The target is the Activator of Hsp90 ATPase homologue 1/2-like C-terminal domain-containing protein from Hyphomicrobiaceae.

Target sequence: MASGLKLHHAALAVIAFGAASLTSKAEHANEKTFAGSIVIASQPETVWRALTKKVHVDKYSRDPLGKDLVGAETKIYFGSADRKKIVGEVAIFEPPMRLTHTFRFNAREGARTSYVTYWIKEVEGGSKLTISHVGYKANSSEYIDVSTEWPLAMKRLKAYVEK

Starting minibinder sequence: SKEEKEIKEIIKEMKEVAPEVFGDMSEEEIIEMIGKLGLLQKLKEIRELKKKGYSEEEKKEIFRSVLFAAFMIYKEAVED

Co-folded model of the target and the binder:
Amino acid sequence: MASGLKLHHAALAVIAFGAASLTSKAEHANEKTFAGSIVIASQPETVWRALTKKVHVDKYSRDPLGKDLVGAETKIYFGSADRKKIVGEVAIFEPPMRLTHTFRFNAREGARTSYVTYWIKEVEGGSKLTISHVGYKANSSEYIDVSTEWPLAMKRLKAYVEK
Amino acid sequence: SKEEKEIKEIIKEMKEVAPEVFGDMSEEEIIEMIGKLGLLQKLKEIRELKKKGYSEEEKKEIFRSVLFAAFMIYKEAVED
Repeated sequence: MASGLKLHHAALAVIAFGAASLTSKAEHANEKTFAGSIVIASQPETVWRALTKKVHVDKYSRDPLGKDLVGAETKIYFGSADRKKIVGEVAIFEPPMRLTHTFRFNAREGARTSYVTYWIKEVEGGSKLTISHVGYKANSSEYIDVSTEWPLAMKRLKAYVEK
Repeated sequence: SKEEKEIKEIIKEMKEVAPEVFGDMSEEEIIEMIGKLGLLQKLKEIRELKKKGYSEEEKKEIFRSVLFAAFMIYKEAVED
């Protein structure tokens, strides 16, 4: 047992927020979110580098990152320069704590822009990384793909950082 | 005071953009979350994200994304 942390032994927590729980705002009635967290046995600065540096992201991500994230307004893509799969832009860049960027499937006609936040907090035993991803329609293929992939991606990131 | 009015405006906006999370939370619980996470200054800065050319709807979605992450962190902290 590496530590005495309660939920941190589980390593991954996921919450799905549905429109059915609150129907007070029409503009959000059909939106879905992903929210999840994972504990990584490394300090926040190491987790930050693993999220923002191409040399690291490319080791654990399904698709390569186009370039290092260096600040707000950094343009992002995943995939190849010839065929970008996912595009976005950094909106909040607060190393080593918080990163927010936009997210859109590039070649998919009518794809919505969605919004991703990473939040890194120092905890006993390392870092807790919390991820939210908002702004896509309930039961859309985009939501299903993203919500299915986030737990897997987070486990790959953890394995990469902790090796 | 001016600070109290600003905080109440921020809480109102939090409930507007993330009602799934904050619609049933009391003002006192939200203030506790803001304090525990050290969020007040960051929330002010997000609300003033003007020079980037984001529309008002895009700013709300950025804010909503940050708020869902914050709530997840807060909920796990209070359950421990």

All structures and effects described here are predictions from modelling, and none has been tested by experiment.

## Step 1: A69E

A69, in the binder's fourth helix, rests against the target's strand residues T117 and W119. Replacing it with glutamate has a strongly negative predicted effect. The variant cannot be placed reliably on the target, probably because a larger, charged side chain does not fit where a methyl group sat.

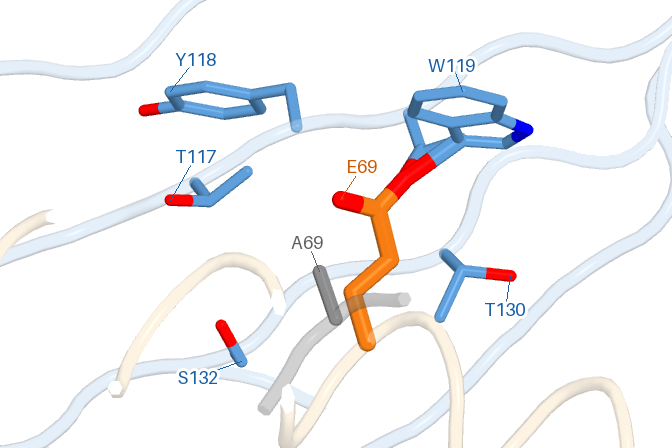
A69E beside the target's T117 and W119, with the old side chain gray, the new one orange and target residues blue. Each close-up shows one of several predicted models, with close polar atoms joined by dashes; the text goes by what most predictions agree on, which may be fewer bonds.

## Step 2: F68P

The neighbouring binder residue, F68, lies against the target's F17, T33 and V134. With proline here, predicted affinity falls sharply, and no dependable binding arrangement emerges. Proline removes the aromatic ring and cannot donate a backbone hydrogen bond, so it probably disrupts the helix as well as the packing.

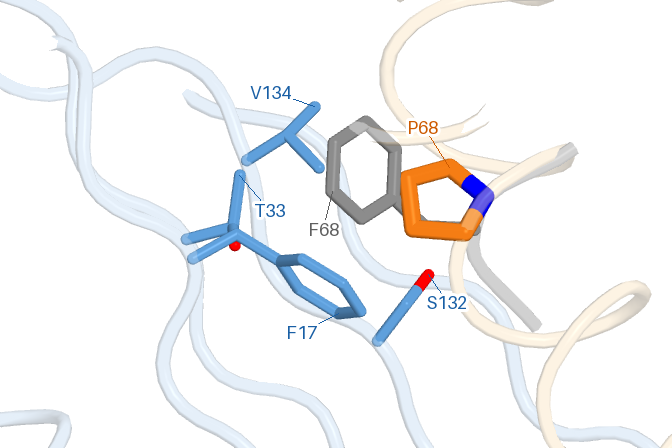
F68P laid onto the earlier design's pose, with the target's F17, T33, S132 and V134.

## Step 3: M72L

Also in helix 4, the binder's M72 touches the target's A13, I15, G36 and T130. The leucine variant outperforms the starting design in silico and becomes the best design so far. L72 keeps G36 and T130 and meets A35 in place of A13 and I15. A shorter, less flexible hydrophobic side chain may settle more readily against these small strand residues.

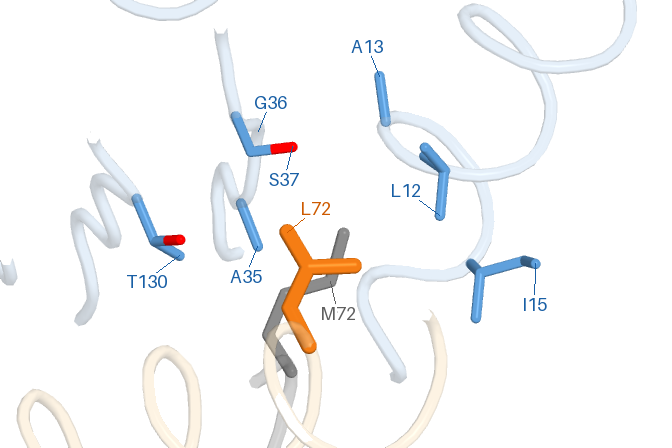
M72L among the target's A13, I15, A35, G36 and T130.

## Step 4: F71Y

The binder's F71 contacts F17 in a target loop. Adding a hydroxyl group to make tyrosine leaves predicted affinity about level, and the substitution is not kept. Y71 makes no consistent contact with the target, which suggests that this ring pairing contributes little.

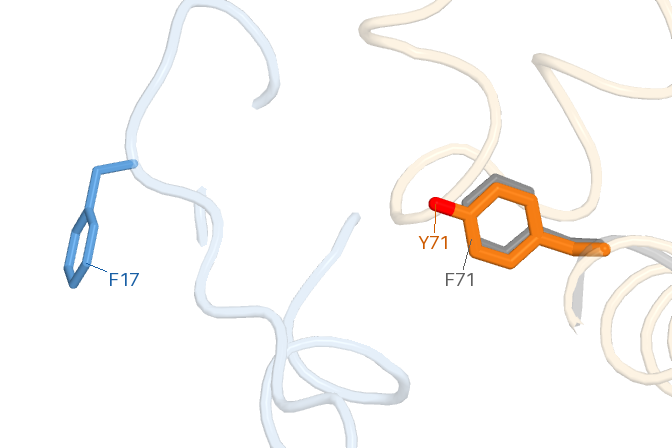
F71Y next to the target's F17.

## Step 5: F68S

In the best design so far, the binder's F68 sits against the target's T33 and V134. The predicted effect of serine is negative, so phenylalanine stays. S68 only grazes T33, S132 and V134, and the binder's Y54 loses a hydrogen bond to the target's E89. Together with proline, this suggests that the site needs a large hydrophobic side chain to cover it.

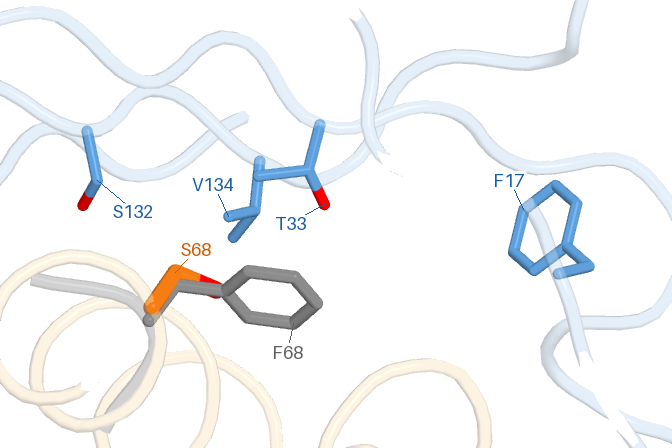
F68S with the target's F17, T33, S132 and V134.

## Step 6: S65E

S65, in binder helix 4, nestles against the target's Y115 and V134. It hydrogen-bonds to T117 and, through a backbone contact, to S132. The glutamate variant badly underperforms in silico and is dropped. Modelling finds no convincing placement for it, likely because a long, charged side chain cannot occupy this snug polar site.

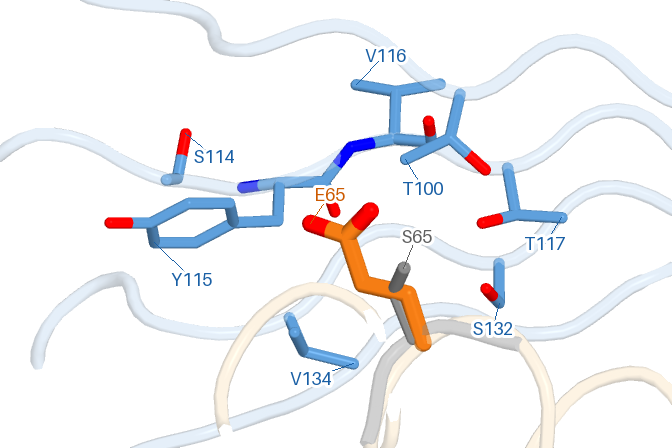
S65E laid onto the earlier design's pose, near the target's Y115, T117, S132 and V134.

## Step 7: K75M

The binder's K75, further along the same helix, just brushes the target's I15. Changing it to methionine is predicted to be neutral, and lysine is retained. M75 forms no lasting target contact, so the more hydrophobic side chain apparently finds nothing to bury itself against.

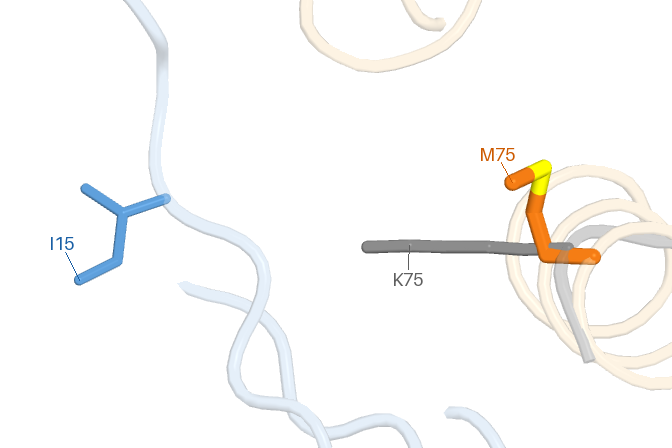
K75M near the target's I15.

## Step 8: I73T

I73, in binder helix 4, packs against the target's W119 and T130. Predicted affinity falls steeply with threonine, and the substitution is discarded. T73 hydrogen-bonds to T130 and touches K121 but loses W119, while the binder's F68 loses the target's V134. The new hydrogen bond seems a poor exchange for hydrophobic contact with tryptophan.

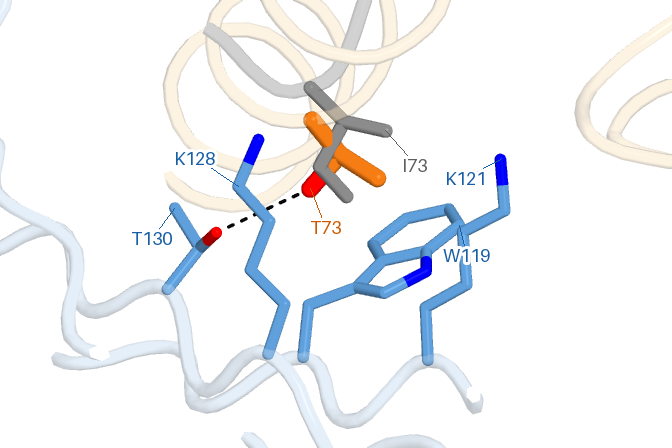
I73T with the target's W119, K121, K128 and T130.

## Step 9: K42R

In the binder's third helix, K42 lies against the target's E94 and forms a salt bridge with it. Arginine performs about as well in silico and is not adopted. R42 preserves the bridge and also packs against the target's R98, but any gain may be offset by bringing two positive charges together.

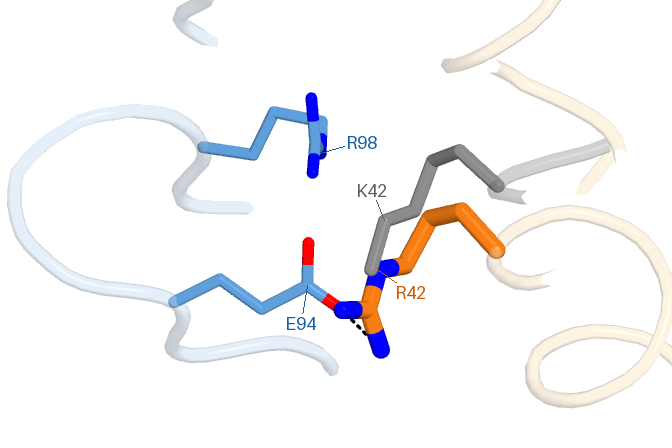
K42R beside the target's E94 and R98.

## Step 10: E76N

Near the end of helix 4, the binder's E76 makes a hydrogen bond to the target's S37 and a salt bridge to K128. The asparagine variant underperforms the best design so far in silico and is set aside. N76 hardly reaches either partner, and several helix 3 contacts disappear. Asparagine is polar, but probably lacks the length and charge needed here.

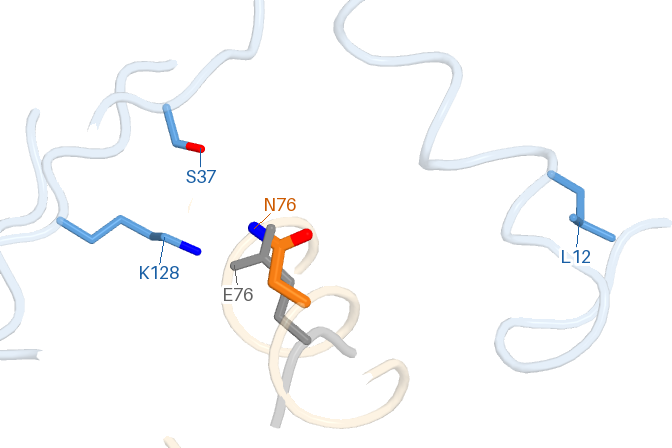
E76N with the target's S37 and K128.

## Step 11: E76L

The same binder glutamate, with its links to the target's S37 and K128, is now changed to leucine. The predicted effect is negative, so E76 remains. L76 only skims both residues and can form neither a side-chain hydrogen bond nor a salt bridge. That both a polar and a hydrophobic replacement fall short points to the carboxylate as the useful feature.

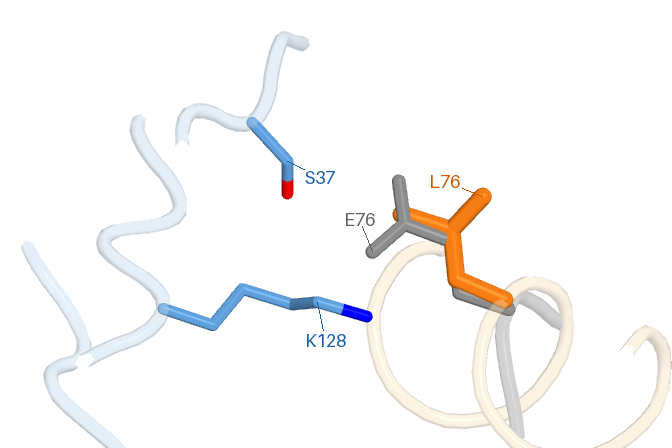
E76L near the target's S37 and K128, with the old binder laid onto the new pose.

## Step 12: E61M

E61, in binder helix 4, touches the target's Y115 and hydrogen-bonds to H28, but also lies near the negatively charged E31. With methionine, predicted affinity rises, and this variant, which also carries L72, becomes the best design so far. M61 packs against both Y115 and V134. Removing the repulsion and adding hydrophobic contact probably outweigh the lost hydrogen bond.

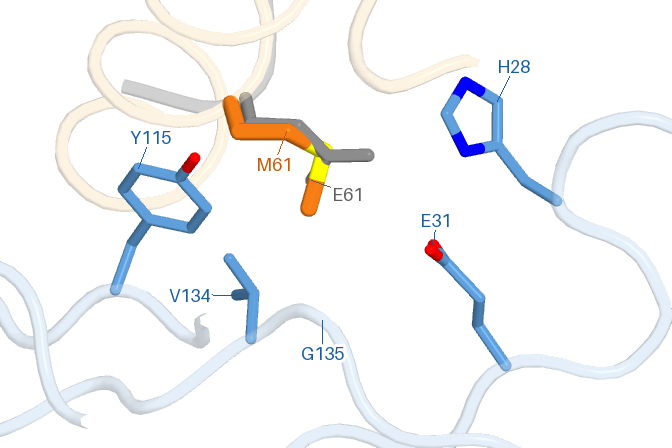
E61M among the target's H28, E31, Y115 and V134.

## Step 13: F63M

The binder's F63 belongs to helix 4 but has no consistent contact with the target. The predicted effect of methionine is positive, and it is carried forward alongside M61 and L72.

M63 makes no regular target contact either. Elsewhere, the binder's S65 gains hydrogen bonds to the target's S132 and T117 backbone while losing contact with V134, and the binder's K42 reaches the target's I92. A change in the binder's internal packing may adjust how its helices sit, though the contacts do not establish the cause.

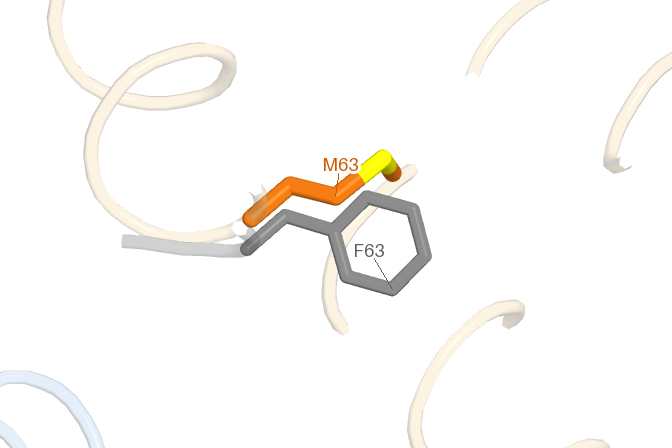
F63M, with no target residue close enough to be drawn.

## Step 14: V66I

V66, in binder helix 4, lightly touches the target's I92, T100, T117 and W119. Isoleucine leaves predicted affinity essentially unchanged, so valine is kept. I66 packs against I92, but the binder's K42 loses its contact with that residue, so one contact may simply replace another.

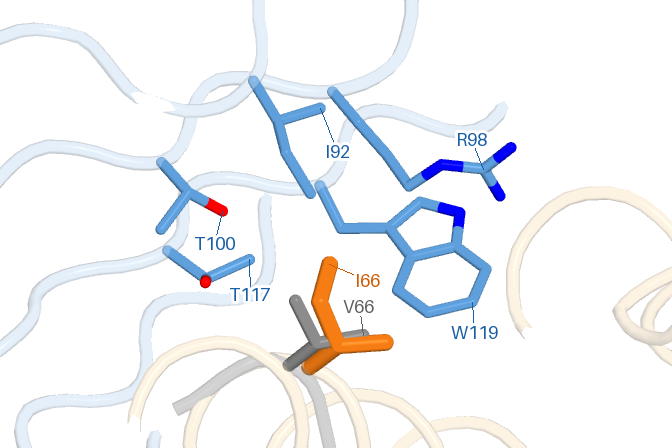
V66I with the target's I92, T100, T117 and W119.

## Step 15: R64T

R64, in binder helix 4, stretches across the target's H28 and V134 and forms a salt bridge with E31. The threonine variant underperforms by a wide margin in silico and is not kept. T64 retains only V134, and the binder's F68 loses contact with the target's F17. Arginine's reach and positive charge both probably matter, although this substitution cannot separate them.

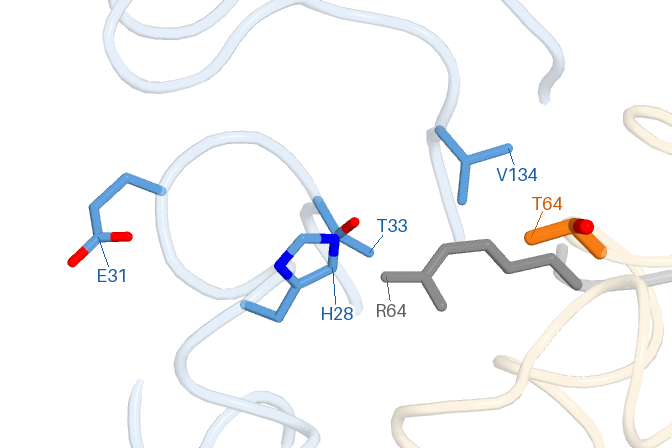
R64T beside the target's H28, E31, T33 and V134.

## Step 16: K75R

In the best design so far, the binder's K75 has no persistent target contact. Arginine makes no appreciable predicted difference, and lysine stays. R75 also fails to engage the target. As with methionine, the likely explanation is that this position lies at the margin of the interface.

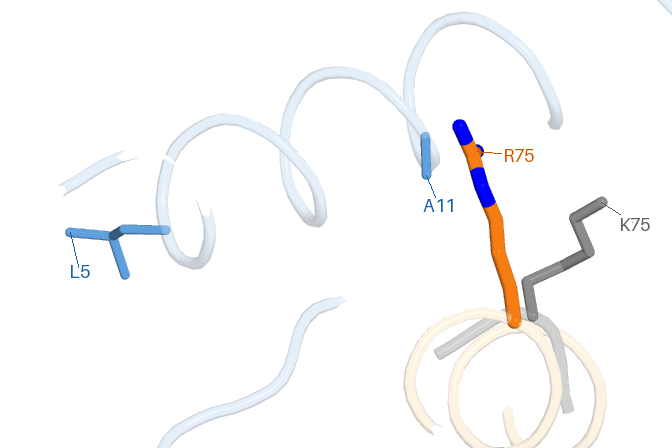
K75R with the target's L5 and A11.

## The final design

The best design overall combines M72L, E61M and F63M, and far outperforms the starting design in silico. Its interface is predicted with confidence.

Final sequence: SKEEKEIKEIIKEMKEVAPEVFGDMSEEEIIEMIGKLGLLQKLKEIRELKKKGYSEEEKKMIMRSVLFAAFLIYKEAVED

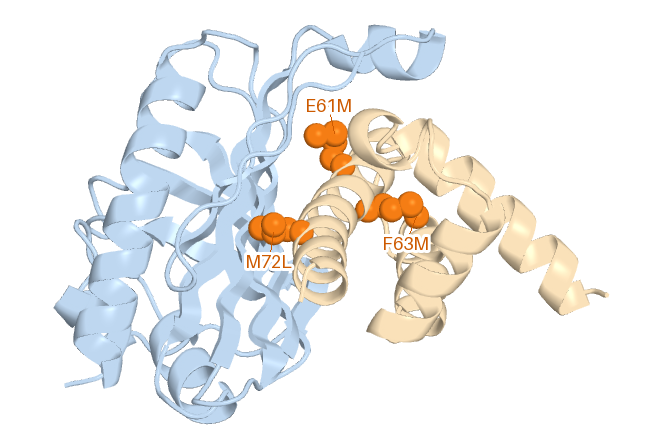
The final complex, with the target pale blue, the binder pale orange and the side chains that differ from the start as orange spheres.

## What this target wants from a binder

The predictions favor a helix laid across the target's strands, here binder helix 4, with well-fitted hydrophobic side chains. On the binder, these are a large ring at 68 against the target's F17, T33 and V134, isoleucine at 73 against W119 and T130, leucine at 72 over A35 and G36, and methionine at 61 against Y115 and V134. Binder positions 65 and 69 appear to need small residues, with serine at 65 supplying hydrogen bonds around the target's T117 and S132.

Complementary charges are favored on either side of this core: the binder's R64 pairs with the target's E31, and the binder's E76 with the target's K128. Lysine and arginine serve equally at binder position 42, opposite the target's E94. Methionine is preferred to phenylalanine at binder position 63, apparently indirectly, while positions 66, 71 and 75 tolerate the substitutions tried.

The predictions argue against glutamate at binder positions 61, 65 and 69, proline at 68, small polar residues at 68 or 73, and giving up the salt bridges made by 64 and 76.